The starting design is an antibody Fv that sits against helices and adjoining loops of a bacterial carrier domain-containing protein.

Target: MIRRFVESHMVALEDHPGLGDQDNFFERGFVDSLFATQLIAFLESRLGIVVTDEDLDVANFCSIARVAEFVGRKKSV

Starting design: VH: QVQLKESGPGLVAPSQSLSITCTVSGLKIKNAIFNWVRQPPGKGLEWLGMIDWYGKKYYNSTLKSRLSISKDNSKSQIFLKMNSLQTIDDARYYCVRAHLASFLFDYWGQGTLVTVSA VL: QAVVTQESALTTSPGETVTLTCRSSTGAVNDDNGPNWVQEKPDHLFTGLIGARGKKNPGVPARFSGSLIGDKAALTITGAQTEDEAIYFCALLYNNVWVFGGGTKLTVL

A model of the two together, with the target as the first chain:
Amino acid sequence: MIRRFVESHMVALEDHPGLGDQDNFFERGFVDSLFATQLIAFLESRLGIVVTDEDLDVANFCSIARVAEFVGRKKSV
Amino acid sequence: QVQLKESGPGLVAPSQSLSITCTVSGLKIKNAIFNWVRQPPGKGLEWLGMIDWYGKKYYNSTLKSRLSISKDNSKSQIFLKMNSLQTIDDARYYCVRAHLASFLFDYWGQGTLVTVSA
Amino acid sequence: QAVVTQESALTTSPGETVTLTCRSSTGAVNDDNGPNWVQEKPDHLFTGLIGARGKKNPGVPARFSGSLIGDKAALTITGAQTEDEAIYFCALLYNNVWVFGGGTKLTVL
Repeated sequence: MIRRFVESHMVALEDHPGLGDQDNFFERGFVDSLFATQLIAFLESRLGIVVTDEDLDVANFCSIARVAEFVGRKKSV
Repeated sequence: QVQLKESGPGLVAPSQSLSITCTVSGLKIKNAIFNWVRQPPGKGLEWLGMIDWYGKKYYNSTLKSRLSISKDNSKSQIFLKMNSLQTIDDARYYCVRAHLASFLFDYWGQGTLVTVSA
Repeated sequence: QAVVTQESALTTSPGETVTLTCRSSTGAVNDDNGPNWVQEKPDHLFTGLIGARGKKNPGVPARFSGSLIGDKAALTITGAQTEDEAIYFCALLYNNVWVFGGGTKLTVL
């Protein structure tokens, strides 16, 4: 679910290298600055989690692996 | 308490460059988007540009040849440079944070007045 | 360059519901435009009210809400109060570039 969502929002690149689970998709330029807002909206609406201001750290949202870890942590609460 | 404070020259000669520093306290700037916005006297708001949390820069398309935005995360400072000022650039210049989750323009500095004297 | 259009002025009364609109020259406003609403009061006091997808700044009164109505973004004040007299700007995002509207001066009499 997370991978598919990220892949659907990736910018068009001439030489797309593929998205690994550990790739920082903001730093690598795979997504634009609006994507953070779209990702958080997706997590809240589709996964039913609440993203608080304390949760707003780039480390939680910068890769598929990081987002998956964050979702796991919020759902186990 | 979150505060944004702009520091600029006040008075600028025509054709000179403007440099403004926004100093941020009460939050880390690395996790947010910062915008520069100006308001000419008696007029509305004009967005100048932004720098995102990874340092990518986006500029007002009509002004981008004259603008440079940068930041220093360790000093909690955001910088605006604007070249070739003319009297049409008279305005109050604001540093503005956009919230990461909503893009809400939630923190505004007091603004710094810049006057281009002929 | 996109143009964002707002009513120049509106007048309302305490307790009434008023709606301010924000139109895009490029077509219908949607969530990808991240409609934002900002209040200006004297002297140059700016407050962010509403962010993308109607997200409200903490501390903004419940009477303020943001939505999409038809092809425009809208700010609705349900039960306007005299302290709501201000200038209200909307901003729309186009390919990572923000464009502000001209602002609406709201008078509450």

Numbering runs sequentially along each chain; binder residues are marked VH or VL. VH CDR-H2 covers target Phe26 and Val58, while CDR-H3 lies across target Leu34, Thr37, Ile40 and Leu56. VL reaches target Ser33, Leu34, Ala41 and Glu44. All structures and outcomes here are computed, with no experiment to confirm them. Each variant is built on and compared with the current lead, initially the starting design.

VH Asp52 grazes target Ser33, and VL Asp32 grazes target Leu34 and Gln38. With VH Asp52Gln and VL Asp32Asn, is predicted binding stronger or weaker?

Stronger, and both mutations carry forward. VH Gln52 hydrogen-bonds to the target Ser33 backbone, VL Asn32 hydrogen-bonds to target Gln38, and VH Lys30 gains a salt bridge with target Asp57. Neutral amides may suit this acidic target better than carboxylates, though neither mutation is tested alone.

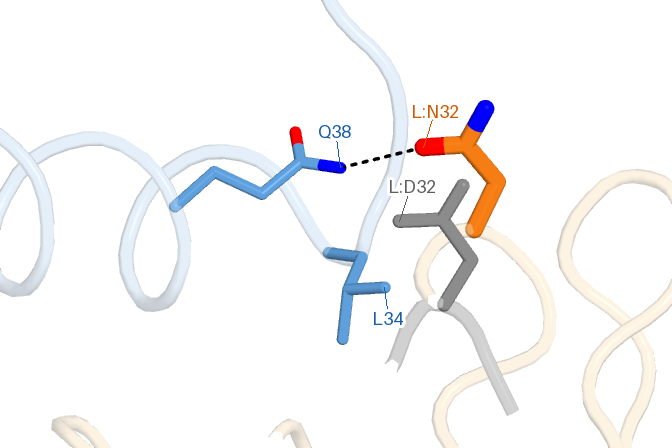
VL Asp32Asn beside target Leu34 and Gln38, with the old side chain gray, the new one orange and target residues blue. Each close-up shows one of several predicted models, with close polar atoms joined by dashes; the text follows the consensus of the predictions, so the two can differ.

VH Asn31 packs against target Leu56 and hydrogen-bonds to its backbone; VH Trp53 covers target Phe26, Ala36, Asp57, Val58 and Phe61. After VH Asn31Leu and Trp53Met, is the target predicted to be bound more or less avidly?

Less avidly, it seems. VH Leu31 meets target Val58 but cannot make the side-chain hydrogen bond, and VH Met53 keeps only target Phe26 and Val58. Either loss could matter.

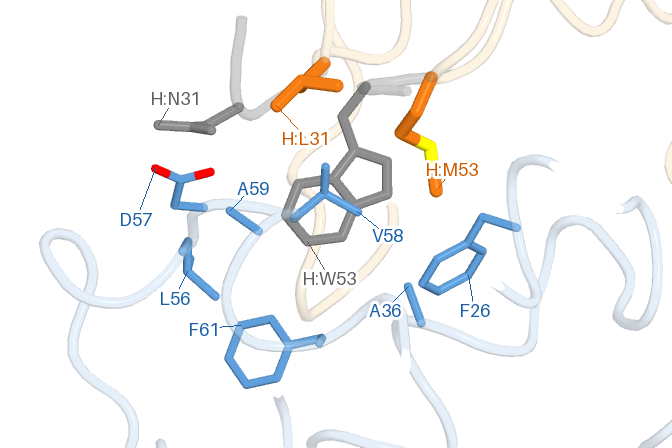
VH Asn31Leu and Trp53Met near target Phe26, Leu56 and Val58.

VH Tyr54 rests against target Phe26. Does VH Tyr54Asn improve predicted affinity?

No, it drops sharply. VH Asn54 finds no lasting contact, and the VH Lys30 salt bridge disappears. A small amide probably cannot replace packing between aromatic rings.

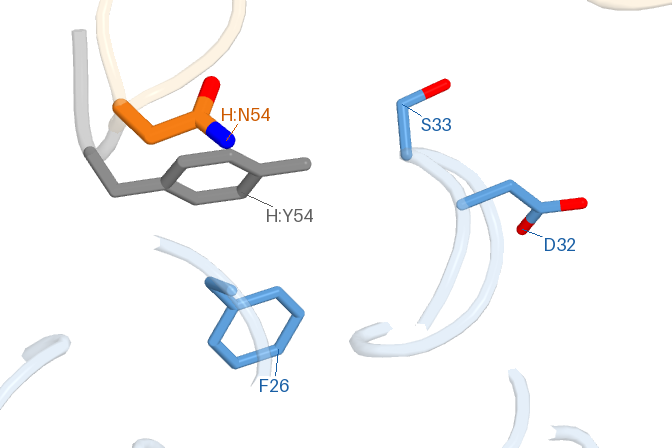
VH Tyr54Asn near target Phe26, Asp32 and Ser33.

VH Trp53 covers the patch around target Phe26, while VL Asn96 hydrogen-bonds to the side chain and backbone of target Ser33. Which word fits modelled binding with VH Trp53Phe and VL Asn96Asp: stronger or weaker?

Stronger, making this the current lead. VH Phe53 retains target Phe26, Ala36 and Val58. VL Asp96 keeps the serine bonds despite sitting near the like-charged target Asp32. A compact ring may fit better, or a carboxylate may accept hydrogen bonds more strongly; the pair leaves this open.

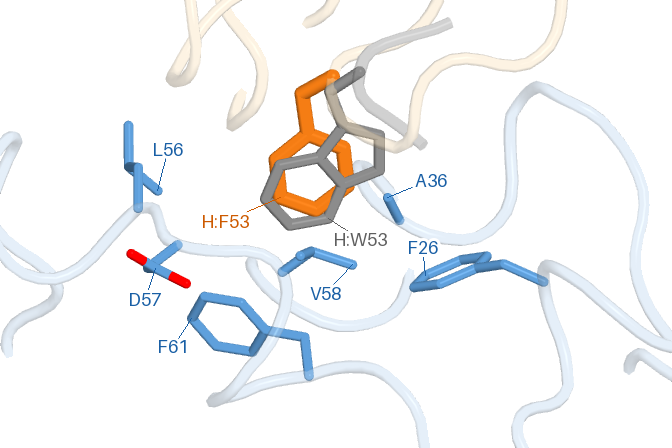
VH Trp53Phe near target Phe26, Ala36 and Val58.

VH Leu100 packs against target Ile40 and Leu56, its backbone hydrogen-bonded to target Thr37, which VH Ser102 only brushes. After VH Leu100Phe and Ser102Arg, should the Fv bind more or less avidly?

Much less avidly, by prediction. VH Phe100 shifts toward target Val58 and Phe61, losing Ile40 and the backbone bond, while VH Arg102 makes only glancing contacts. The added bulk may displace the loop.

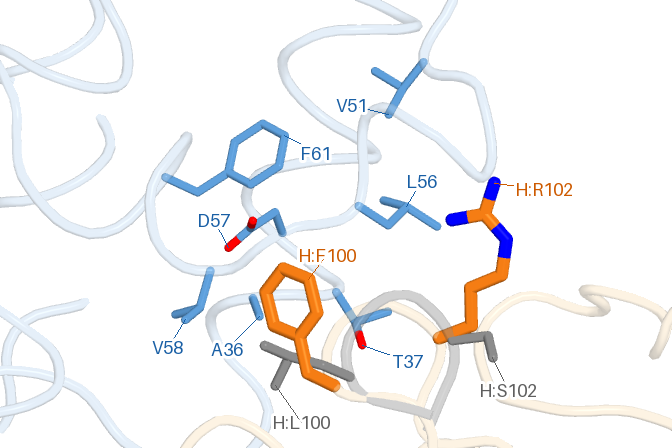
VH Leu100Phe and Ser102Arg near target Thr37 and Leu56, with the old binder laid onto the new pose.

VL Asp31 skims target Leu34, and VH Leu100 sits against target Ile40 and Leu56. Does combining VH Leu100Phe with VL Asp31Pro raise computed affinity?

No, it falls. Both new residues keep their predecessors' contacts, so these offer no explanation.

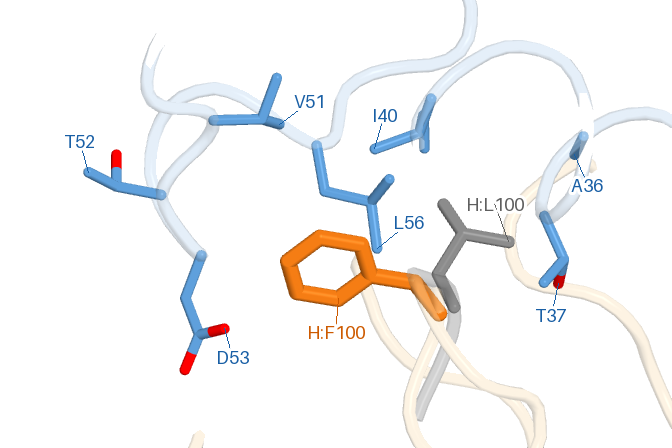
VH Leu100Phe near target Thr37, Ile40 and Leu56.

VH Lys56 has no steady target partner, whereas VH Leu100 meets target Thr37, Ile40 and Leu56. With VH Lys56Asn and Leu100Phe, is predicted binding stronger or weaker?

Neither; it is about equal, and the current lead stays. VH Asn56 grazes target Phe26 and Glu27, and VH Phe100 adds target Ala36, Asp57, Val58 and Phe61. Wider contact need not mean better fit.

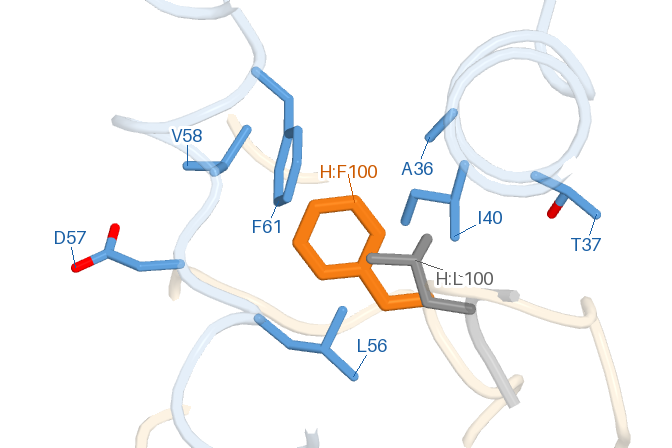
VH Leu100Phe near target Ile40, Val58 and Phe61.

VH His99 lightly touches target Asp53 and Leu56, and VL Asp96 hydrogen-bonds to target Ser33. After VH His99Lys and VL Asp96Thr, is modelled binding more or less avid?

Far less avid, it appears. VH Lys99 forms no salt bridge or other stable contact, and VL Thr96 merely brushes the serine. The lost hydrogen bonds are a plausible cause, though the lysine may contribute.

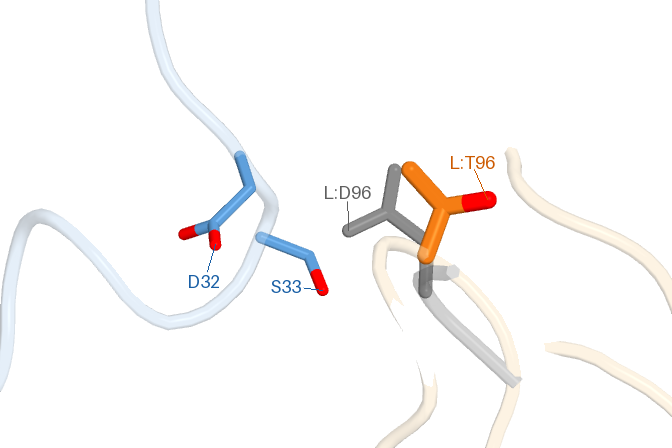
VL Asp96Thr beside target Asp32 and Ser33.

VH Phe103 packs against target Leu34, next to the Ser33 held by VL Asp96. Do VH Phe103Tyr and VL Asp96Glu improve predicted affinity?

No, it drops steeply. Those contacts survive, but VL Glu96 now presses against target Asp32, and VL Asn32 loses its bond to target Gln38. Charge repulsion or a poorly accommodated tyrosine hydroxyl could be responsible.

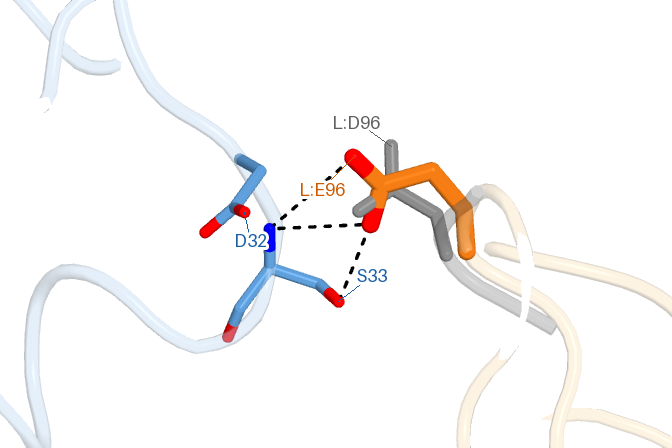
VL Asp96Glu beside target Asp32 and Ser33.

VH Leu100 lies against target Ile40 and Leu56. With VH Leu100Phe alone, is computed binding stronger or weaker?

Weaker. The ring keeps the earlier contacts and adds target Val51 and Asp53. Its varying placement across variants suggests that it lacks a snug seat here.

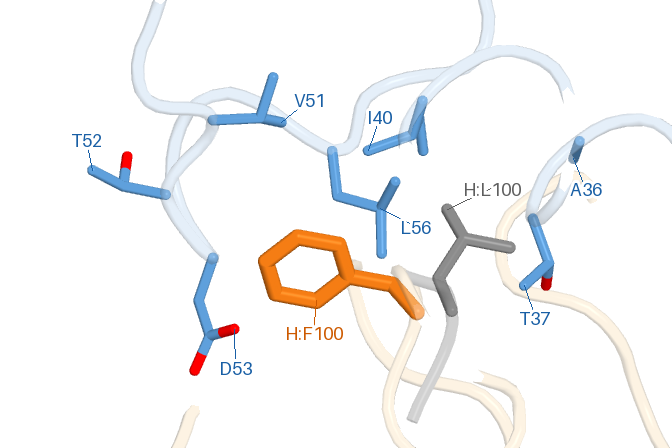
VH Leu100Phe near target Ile40, Val51, Asp53 and Leu56.

VH Ser102 just reaches target Thr37. After VH Ser102Arg alone, is the Fv expected to bind more or less avidly?

Less avidly, it seems. VH Arg102 still only grazes the threonine and forms no salt bridge, so its bulk and charge may bring a cost without a return.

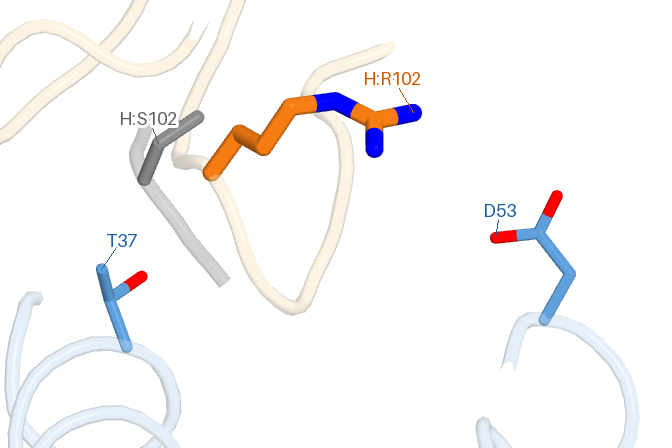
VH Ser102Arg near target Thr37 and Asp53.

VH Tyr58 packs against target Ser33, and VH Leu100 against target Ile40 and Leu56. Do VH Tyr58Phe and Leu100Phe improve modelled affinity?

No, it falls a long way. VH Phe58 loosens from the serine, and VH Phe100 trades target Ile40 for Ala36, Val58 and Phe61. The setback exceeds that of VH Leu100Phe alone, hinting that the tyrosine hydroxyl is useful.

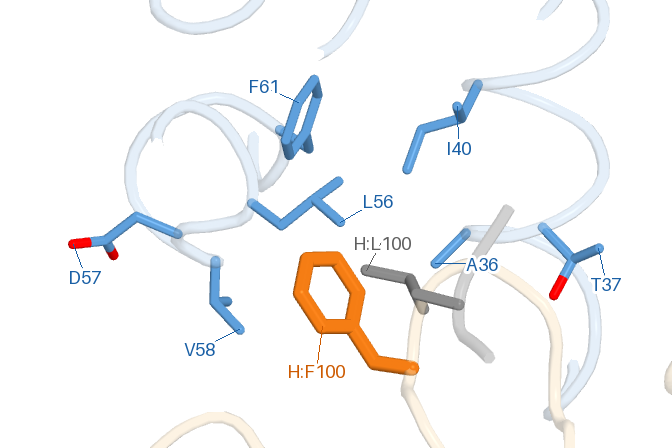
VH Leu100Phe near target Ala36, Leu56, Val58 and Phe61.

VL Ala28 makes no lasting contact with the target. With VL Ala28Val, is predicted binding stronger or weaker?

Neither; it is about the same, and the mutation is dropped. Valine is also out of reach, which probably explains the indifference.

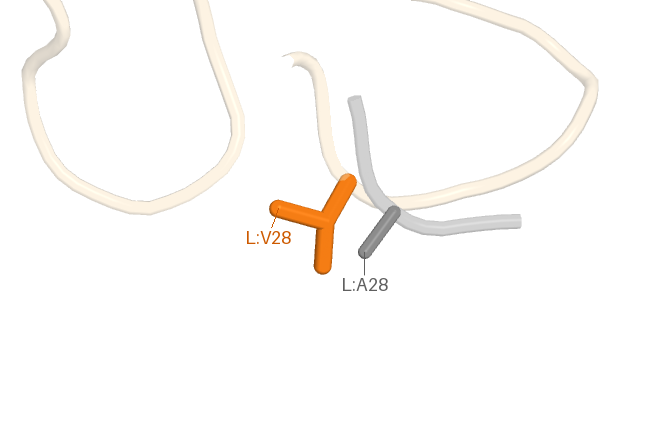
VL Ala28Val, with no target residue close enough to draw.

VH Tyr54 contacts target Phe26, while VH Leu100 contacts target Thr37, Ile40 and Leu56. After VH Tyr54Arg and Leu100Val, is computed binding more or less avid?

Much less avid, apparently. The complex cannot be placed reliably, so new contacts are unknown. Losing the ring at VH 54 would fit the asparagine result, but valine's share is unresolved.

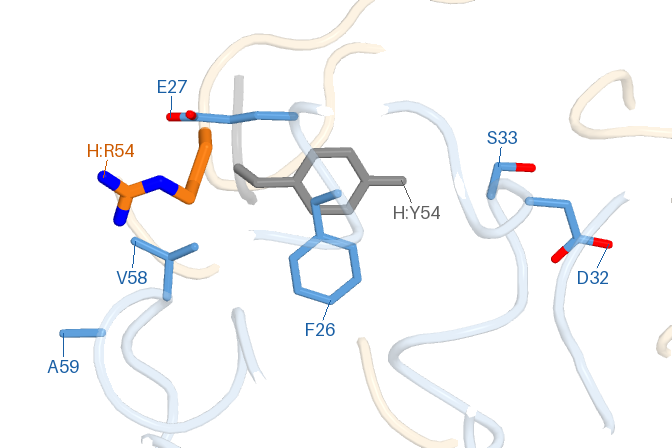
VH Tyr54Arg near target Phe26 and Glu27, with the variant laid onto the earlier design's pose.

VH Ser102 brushes target Thr37, and VL Gly34 brushes target Leu34. Do VH Ser102Tyr and VL Gly34Arg improve predicted affinity?

No, it declines sharply. VL Arg34 packs against the leucine, VH Tyr102 gains nothing, and VL Asn32 loses its bond to target Gln38. Large side chains may crowd these positions.

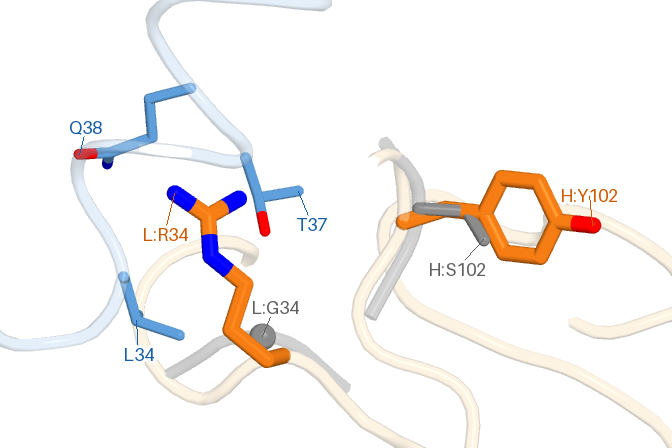
VH Ser102Tyr and VL Gly34Arg near target Leu34, Thr37 and Gln38.

VH Leu100 touches target Ile40 and Leu56 and bonds through its backbone to target Thr37. With VH Leu100Ile, is modelled binding stronger or weaker?

Stronger, and the mutation is kept. VH Ile100 preserves the backbone bond and target Leu56 packing but gives up Ile40. The contacts do not explain the gain; branching nearer the backbone may steady the loop.

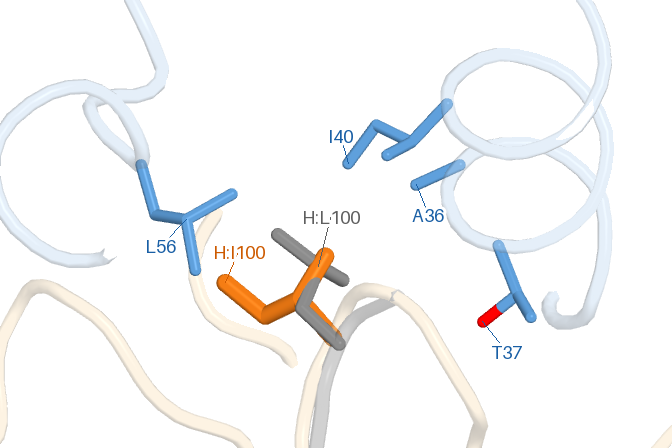
VH Leu100Ile near target Thr37, Ile40 and Leu56.

This variant is the best overall, with a confidently modelled interface and far better predicted binding than the start. It carries VH Asp52Gln, Trp53Phe and Leu100Ile, plus VL Asp32Asn and Asn96Asp.

Final design: VH: QVQLKESGPGLVAPSQSLSITCTVSGLKIKNAIFNWVRQPPGKGLEWLGMIQFYGKKYYNSTLKSRLSISKDNSKSQIFLKMNSLQTIDDARYYCVRAHIASFLFDYWGQGTLVTVSA VL: QAVVTQESALTTSPGETVTLTCRSSTGAVNDNNGPNWVQEKPDHLFTGLIGARGKKNPGVPARFSGSLIGDKAALTITGAQTEDEAIYFCALLYNDVWVFGGGTKLTVL

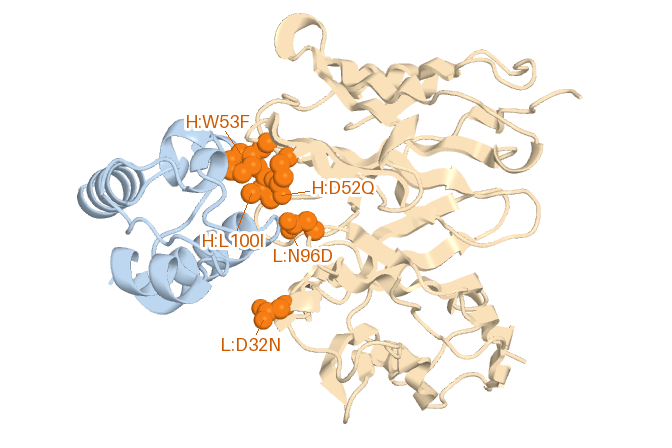
The whole final complex, with the target pale blue, the binder pale orange and side chains that differ from the start as orange spheres.

The predictions favor aromatic rings at VH 53 and 54 against target Phe26, and isoleucine at VH 100 against target Leu56, its backbone bonded to target Thr37. VH Ala101 covers target Ile40, while VH Phe103 and VL Leu93 cover target Leu34. Around this hydrophobic core, the favored design places VH Gln52, VH Tyr58 and VL Asp96 at target Ser33 and VL Asn32 at target Gln38. VH Lys30 and His99 pair with target Asp57 and Asp53, respectively.

The clearest things to avoid are losing the ring at VH 54, phenylalanine at VH 100 and arginine in place of the small serine at VH 102. Threonine or glutamate at VL 96 and a bulky residue at VL 34 also look unfavorable, though that evidence comes only from paired mutations.